User: What chemical problem does this site on Echotoxin-2 pose for a minibinder?

Target sequence: MIAGITAAVAAGSSLAGTTVSALTSSGGYSVACGIETANWTKYTLEKPTAFNDGGLIKTPPIDILPGVKEAMVAHKTGGTATGTYGSVSWVVKDRRAVVMWAVPFNHDYYTNWLAVGLTKPGYTEHDPHWYNTMYYKNSTETFSFKRKQFYNDVSALSFSDGEFEIEGNMGSTHITNMHIIVRPCNKQDYAPSLLKALNKD

Starting binder: QRAELLTAAEKKEARRRLGEALPGPGPFPASLQEEVEKQKAKLDRVLDDPDQATPENALAVFKEIPEELRNPRFQ

In silico complex, binder last:
Amino acid sequence: MIAGITAAVAAGSSLAGTTVSALTSSGGYSVACGIETANWTKYTLEKPTAFNDGGLIKTPPIDILPGVKEAMVAHKTGGTATGTYGSVSWVVKDRRAVVMWAVPFNHDYYTNWLAVGLTKPGYTEHDPHWYNTMYYKNSTETFSFKRKQFYNDVSALSFSDGEFEIEGNMGSTHITNMHIIVRPCNKQDYAPSLLKALNKD
Amino acid sequence: QRAELLTAAEKKEARRRLGEALPGPGPFPASLQEEVEKQKAKLDRVLDDPDQATPENALAVFKEIPEELRNPRFQ
Repeated sequence: MIAGITAAVAAGSSLAGTTVSALTSSGGYSVACGIETANWTKYTLEKPTAFNDGGLIKTPPIDILPGVKEAMVAHKTGGTATGTYGSVSWVVKDRRAVVMWAVPFNHDYYTNWLAVGLTKPGYTEHDPHWYNTMYYKNSTETFSFKRKQFYNDVSALSFSDGEFEIEGNMGSTHITNMHIIVRPCNKQDYAPSLLKALNKD
Repeated sequence: QRAELLTAAEKKEARRRLGEALPGPGPFPASLQEEVEKQKAKLDRVLDDPDQATPENALAVFKEIPEELRNPRFQ
């Protein structure tokens, strides 16, 4: 079921003729994070917004059409002993789906972290402080999330608000890729192309 | 003095735990950066010394972390 859906997700313009892994490693930076986000919902993931707390974005986030996956790429600031970290989000229906990444330069002391979350319906603005919130603090009444270290156990992390679920995993290395899925909890909210894949023999 | 040395795996875990106890990597006052690096250097000196990498010496580094550094989530 999920494997069939994954195969039916179309590569969008940021992934035309390439892969997230190829994009992530193409800059030659010693620390980089590619973020592939798949939209399983019938809604466009729109108004992409990112904030860098460290490093730079090479390939920016774009709108993600229903049934499509797209990529963004962030990396360390060249010539520095820094990592890449920040947050990115999209509006889905009436809220934001939010992803936090942390890929530190110094893996002797620090590890990779991922967080995923959803704002309360009606809260559609990106908060430039979400990296700090998702890395250091707890969920609030208007923004709920989970965080996980990706070190020894790299199994996926997920959070659901009952209408949408956001799931993610990432590698534990300095040049690493995240794979994010935004999916509906209800079958009627699936992208039409994916619903066809679910109903095929 | 102390006979039992930390294994390579235990040294790796000690460093990871120190990273969890200190601020970073992330937004925190730049004025704390030098002190954070001093704490890492103290642990590196213990763990990189073939005769001093004992549980007691590593624990001493953790116990000596300045109070202003110990809880990054409230700074």

Model: The site is crowded with tyrosines, spread over loops, a strand and helical segments. Each offers a largely nonpolar ring and a polar hydroxyl, so a binder must reconcile packing with hydrogen bonding. All structures and binding effects here, however plausible, are computed rather than measured.

User: Binder Gly24, in a loop, hydrogen-bonds through its backbone to target Tyr136. Does Gly24→Asp improve binding, or is it a liability?

Model: It's a predicted liability. No reliable binding mode emerges, so the starting design remains the incumbent, the best so far and the basis for the next round. In these surroundings, the loop may need glycine's flexibility.

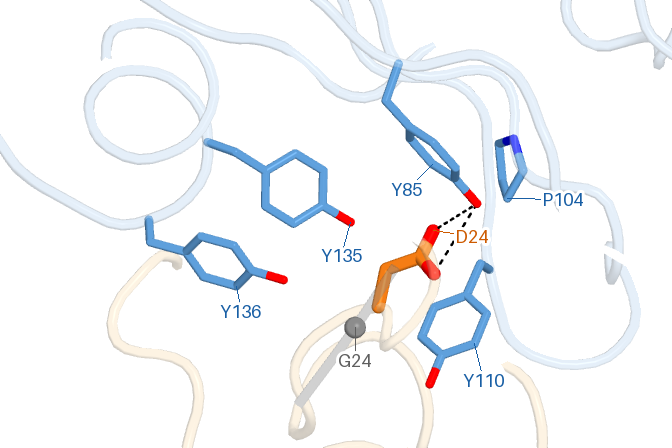
Gly24→Asp, with the old side chain in gray, the new in orange, and target residues, including Tyr85, Tyr110 and Tyr136, in blue. These views use one predicted model apiece and draw its polar contacts as dashes; the description keeps to bonds found in a majority of the models.

User: In the binder's second helix, Asp44 hydrogen-bonds to and rests against target Tyr109, while loop residue Pro72 has no lasting contact. Rate Asp44→Met/Pro72→Leu: helps, hurts, or neutral?

Model: Hurts, by prediction, and the binder cannot be placed with confidence. Methionine cannot replace aspartate's hydrogen bond, a plausible cause, though either substitution could be responsible.

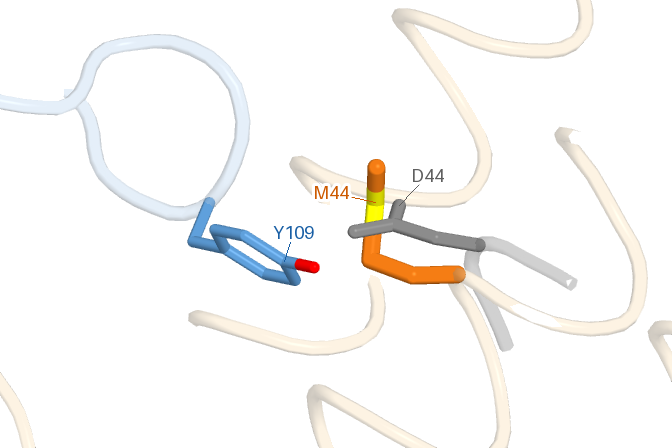
Asp44→Met beside target Tyr109.

User: Returning to binder Gly24 and its backbone bond to target Tyr136, is Gly24→Met expected to keep, gain or lose binding?

Model: Likely to lose binding, again with no dependable geometry. Both a charged and a nonpolar replacement fare worse, suggesting that the starting design does not readily accommodate a side chain here.

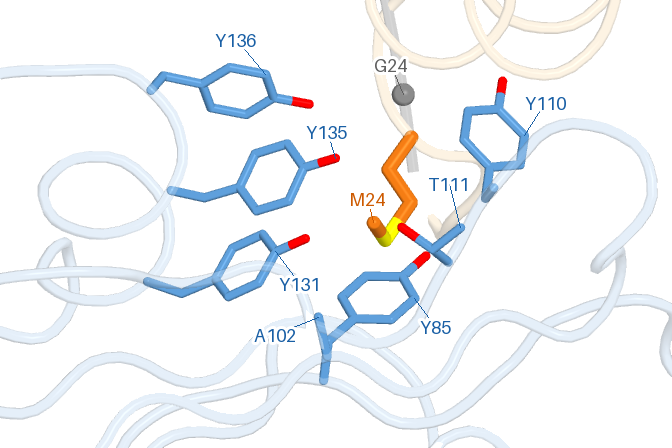
Gly24→Met among target Tyr85, Tyr110, Tyr131, Tyr135 and Tyr136.

User: Binder Leu43, in the second helix, only grazes target Tyr109. Does Leu43→Phe reduce affinity?

Model: No, predicted affinity seems steady, and the incumbent stays. Phenylalanine also just brushes Tyr109, so the added ring apparently finds no useful packing.

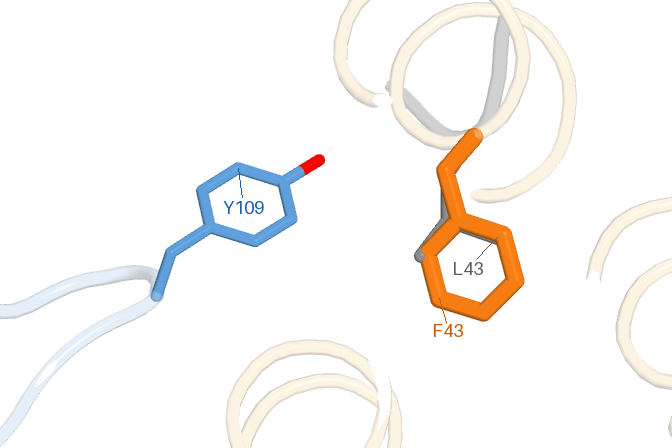
Leu43→Phe beside target Tyr109.

User: Binder Leu18, in the first helix, lies against target Tyr109. Binder Lys40, in the second, touches and hydrogen-bonds to target Tyr109 and Tyr110, while Gly24 and Leu43 sit as before. Rate Leu18→Phe/Gly24→Asp/Lys40→Met/Leu43→Met as positive, negative, or null for affinity.

Model: Positive, most likely, and by a large predicted margin. This becomes the incumbent. Binder Phe18, Met40 and Met43 all press against target Tyr109, and Met40 keeps a backbone bond to it while losing Tyr110. Binder Asp24 hydrogen-bonds to target Tyr85 and contacts both it and Tyr110. Binder Pro27 also reaches target Tyr85, and Pro23 and Phe28 reach target Tyr136, though Pro25 leaves target Pro104.

A nonpolar cradle for Tyr109 may explain the gain, but no substitution can take individual credit. Gly24→Asp alone is unfavorable, so its effect may depend on its companions.

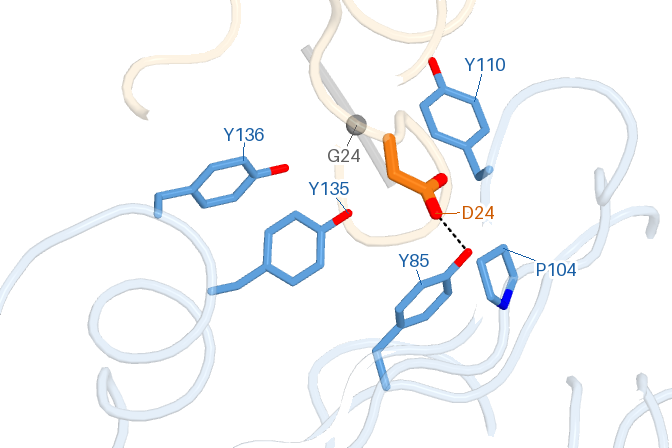
Gly24→Asp among target Tyr85, Pro104, Tyr110, Tyr135 and Tyr136.

User: Besides Asp24 and its new contacts, the binder's loop has Gly26 skimming target Tyr85, and Pro27 against target Asp53, Tyr85 and Tyr131. First-helix Glu20 grazes target Gln149. Does Glu20→Asp/Asp24→His/Gly26→Ala/Pro27→Ile improve binding, or is it a liability?

Model: It's a liability in the predictions. Binder His24 hydrogen-bonds to target Tyr131, Tyr135 and Tyr136 instead of Tyr85. Ala26 meets target Tyr85 and Tyr131, Ile27 meets target Tyr131 and Tyr136, and Asp20 has no stable partner. Binder Pro23 and Phe28 lose target Tyr136, so the new bonds may come at the expense of the loop's fit.

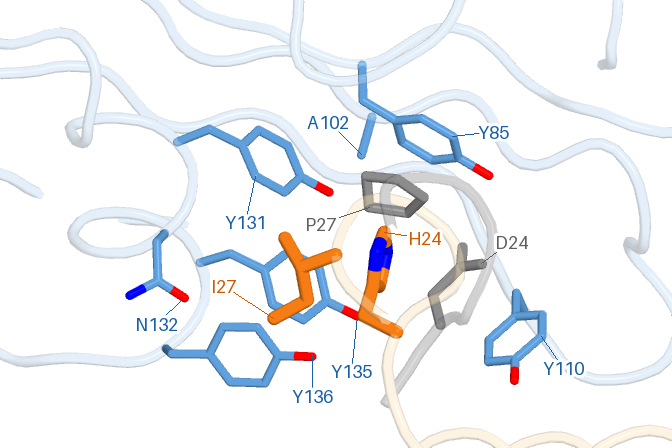
Asp24→His/Pro27→Ile among target Tyr85, Tyr131, Tyr135 and Tyr136.

User: Is Pro27→Ile alone, replacing the ring that touches target Asp53, Tyr85 and Tyr131, expected to keep, gain or lose binding?

Model: Likely to lose binding. Isoleucine keeps target Tyr131 but trades Asp53 and Tyr85 for Tyr136, and binder Asp24 switches its hydrogen bond from target Tyr85 to Tyr131. Proline's rigidity probably holds the loop in register.

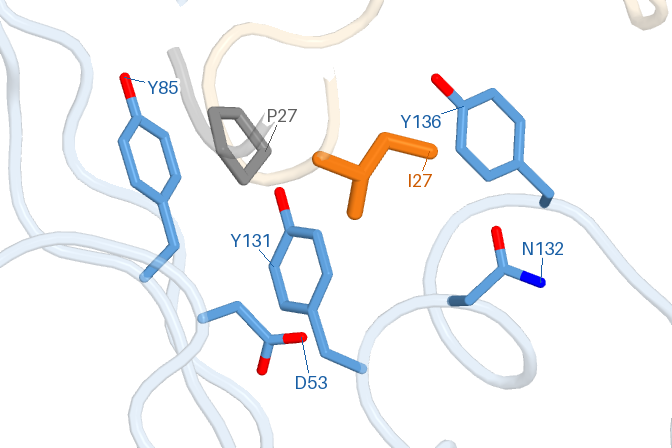
Pro27→Ile near target Asp53, Tyr85, Tyr131 and Tyr136.

User: Binder Arg15, in the first helix, lies against target Asp108 and Tyr109. Does Arg15→Lys reduce affinity?

Model: Yes, computed affinity seems to decrease. Lysine keeps Tyr109 but loses Asp108. Since the charge is unchanged, arginine's reach and broad, flat tip probably matter.

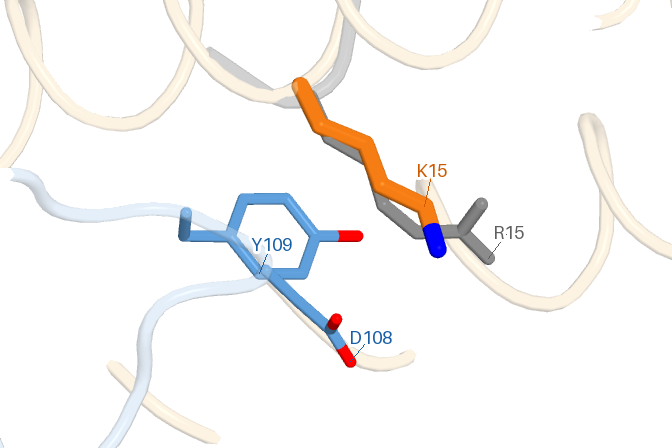
Arg15→Lys beside target Asp108 and Tyr109.

User: Binder Arg15, Phe18 and Asp44 all contact target Tyr109, and Glu20 brushes target Gln149. Rate Arg15→His/Phe18→Ile/Glu20→Lys/Asp44→Asn as positive, negative, or null.

Model: Negative, most likely, with a large predicted loss and no trustworthy placement. Disturbing several partners of Tyr109 together is a plausible cause, though their effects cannot be separated.

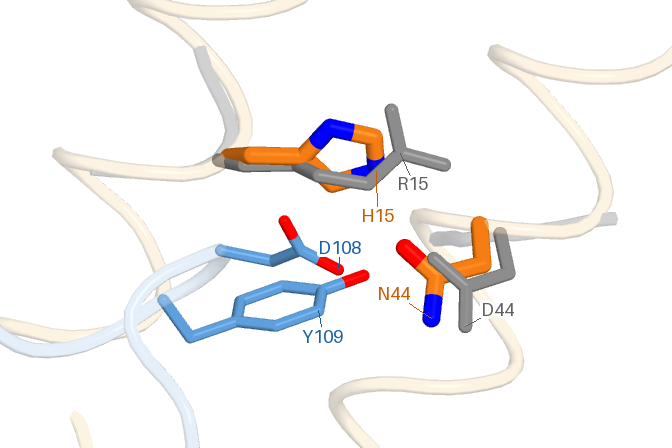
Arg15→His/Asp44→Asn, overlaid on the incumbent's pose, near target Asp108 and Tyr109.

User: With binder Phe18 resting on target Tyr109, rate Phe18→Gly: helps, hurts, or neutral?

Model: Hurts badly, the predictions say, leaving no convincing complex. Glycine removes the packing surface and tends to destabilize helices, and either effect could contribute.

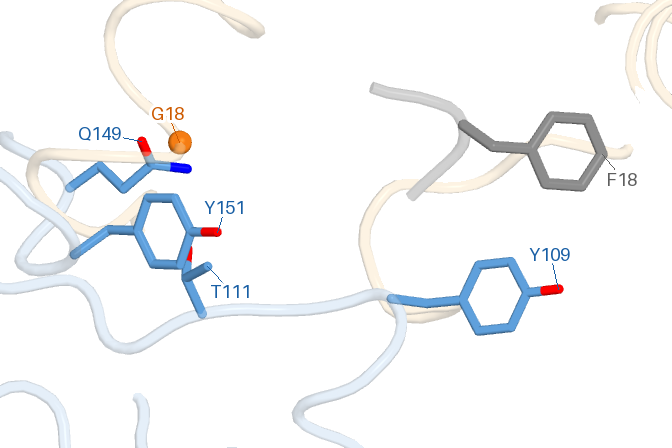
Phe18→Gly, overlaid on the incumbent's pose, near target Tyr109, Thr111, Gln149 and Tyr151.

User: Binder Asp24 bonds to target Tyr85, Phe28 touches target Tyr136, and Met43 and Asp44 meet target Tyr109. Is Asp24→Val/Phe28→Gly/Met43→Glu/Asp44→Glu expected to keep, gain or lose binding?

Model: It is expected to lose a great deal, and its position on the target is uncertain. Removing a hydrogen-bonding group and a ring from the loop, while adding charge beside Tyr109, may undermine both contact patches.

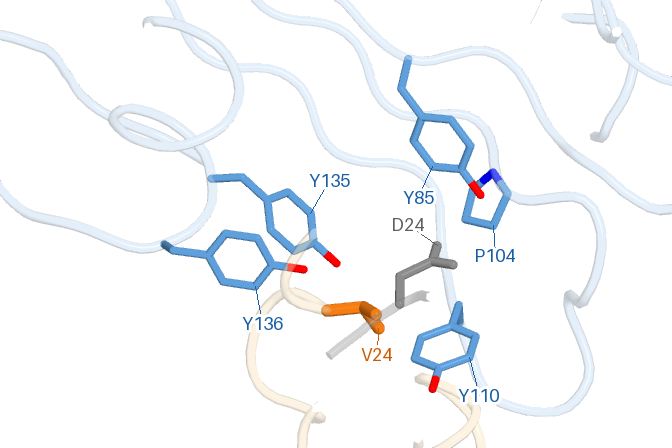
Asp24→Val, overlaid on the incumbent's pose, near target Tyr85, Tyr110 and Tyr136.

User: In the binder's second helix, Leu32 has no consistent target contact and Val36 just reaches target Tyr110. Does Leu32→Ile/Val36→Ile reduce affinity?

Model: No, predicted affinity seems to increase, and both substitutions join the incumbent. Neither isoleucine gains a contact, so the effect may be an indirect adjustment of the binder's fit. Binder Leu22 gains a backbone hydrogen bond to target Tyr110, which Met40 now touches too. Meanwhile, binder Arg16 loses target Thr111 and Gln149, and Phe28 loses target Tyr136.

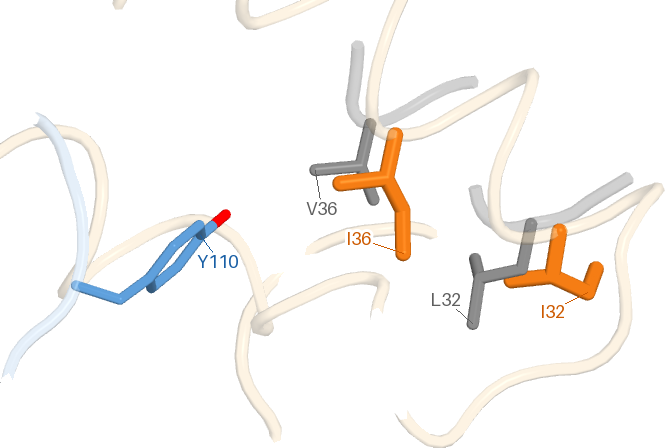
Leu32→Ile/Val36→Ile with target Tyr110.

User: Binder Pro23, in the loop, makes a backbone hydrogen bond to target Tyr110 and leans on Tyr136. Rate Pro23→Leu as positive, negative, or null.

Model: Positive, most likely, with a large predicted gain that makes this the incumbent. Leucine keeps both contacts, and binder Asp24 gains a backbone bond to target Tyr136. Binder Leu22 loses its bond to target Tyr110, and Arg73 its packing against target Tyr135. Releasing proline's constraint here may let the loop settle better while retaining a nonpolar side chain.

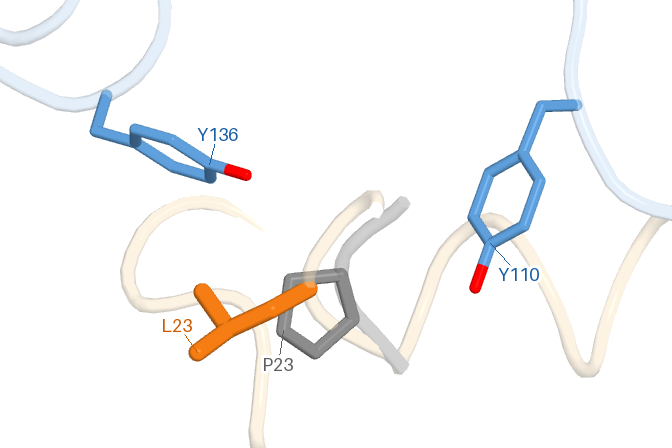
Pro23→Leu beside target Tyr110 and Tyr136.

User: Binder Arg73, in the terminal loop, touches target Trp113, Tyr136 and the like-charged Arg147, and hydrogen-bonds to the backbone of target Tyr135. Does Arg73→Phe improve binding, or is it a liability?

Model: It's a predicted liability. Phenylalanine contacts only target Asn138 and Arg147. Arginine's hydrogen bond and packing against the rings apparently outweigh any charge repulsion.

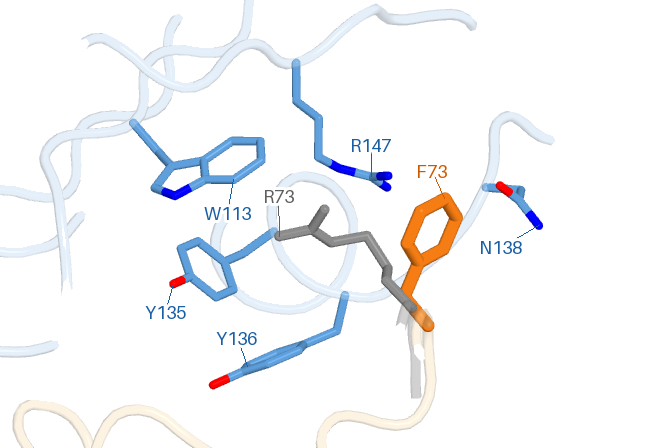
Arg73→Phe among target Trp113, Tyr135, Tyr136, Asn138 and Arg147.

User: Binder Arg15 and Asp44 still contact target Tyr109, Asp24 bonds to target Tyr85 and Tyr136, and Gly26 skims target Asp53, Gly54 and Tyr85. Rate Arg15→Trp/Asp24→Met/Gly26→Phe/Asp44→Met: helps, hurts, or neutral?

Model: Hurts severely, by prediction, with no reliable arrangement to inspect. Both aspartates lose their side-chain hydrogen bonding, and the added rings may crowd the interface, but no single cause is isolated.

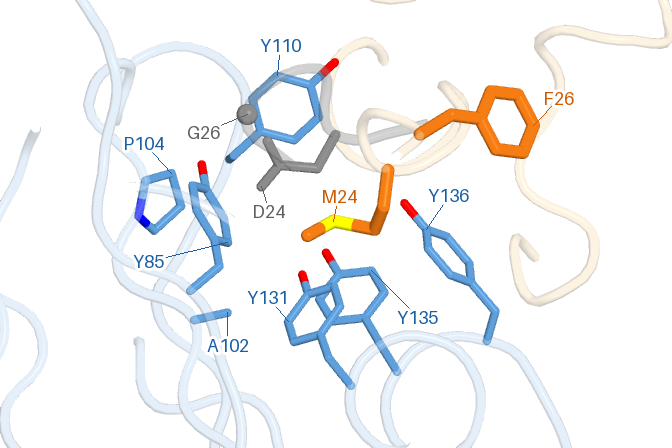
Asp24→Met/Gly26→Phe, overlaid on the incumbent's pose, near target Tyr85, Tyr110, Tyr131 and Tyr136.

User: Along with those bonds, binder Asp24 nestles against target Tyr85 and Tyr110. Is Asp24→Gly expected to keep, gain or lose binding?

Model: Likely to lose binding. Glycine makes backbone bonds to target Tyr110 and Tyr136 but gives up Tyr85. Binder Leu23, Pro27 and Met40 each lose some packing, although Arg16 and Glu20 gain hydrogen bonds to target Gln149. Aspartate, unfavorable on its own in the starting design, seems to anchor the loop in this one.

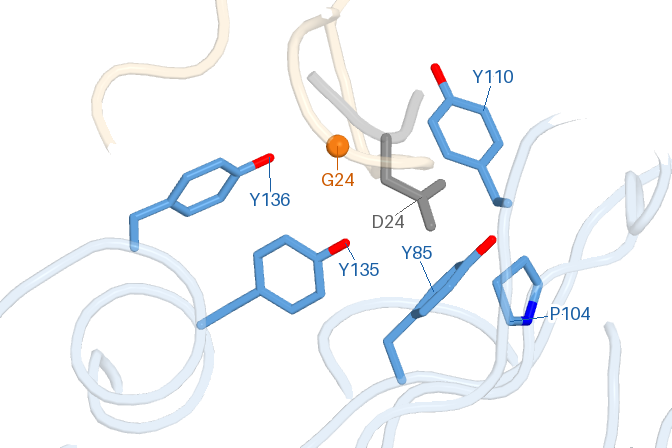
Asp24→Gly among target Tyr85, Tyr110 and Tyr136.

User: Which design is best overall?

Model: The incumbent, carrying Leu18→Phe/Pro23→Leu/Gly24→Asp/Leu32→Ile/Val36→Ile/Lys40→Met/Leu43→Met. It is predicted to bind far better than the start, with a confidently modelled interface.

Final binder: QRAELLTAAEKKEARRRFGEALLDPGPFPASIQEEIEKQMAKMDRVLDDPDQATPENALAVFKEIPEELRNPRFQ

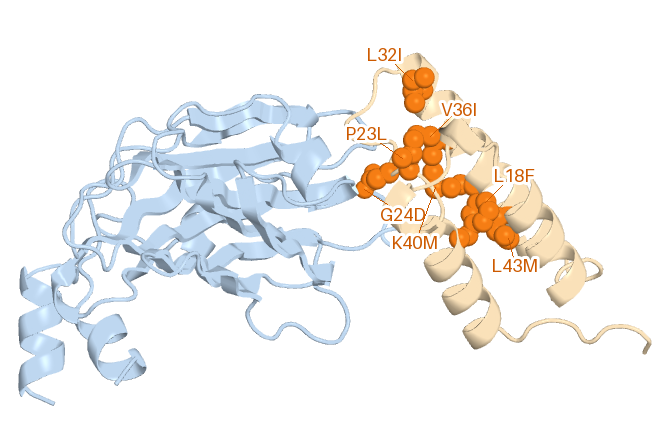
The whole final complex, with the target in pale blue, the binder in pale orange, and side chains that differ from the start as orange spheres.

User: What does this target want from a binder?

Model: The predictions favor surrounding target Tyr109 with nonpolar side chains at binder positions 18, 40 and 43, a hydrogen-bonding aspartate at 44, and an arginine at 15 that also reaches target Asp108. Isoleucines at binder positions 32 and 36 help as a pair, probably indirectly.

In the binder's central loop, they favor leucine at 23 against target Tyr136, backbone bonds to target Tyr110 and Tyr136, and proline at 27 against target Tyr85 and Tyr131. Aspartate at 24 bonds to target Tyr85, but is favored only alongside other substitutions. Near the binder's end, arginine at 73 is preferred to phenylalanine despite the nearby positive charge.

They argue against stripping the side chain from position 18, shortening Arg15, loosening the loop at Pro27, or trading the binder's hydrogen-bonding aspartates for nonpolar bulk. These tyrosines appear to need polar partners as well as cover for their rings.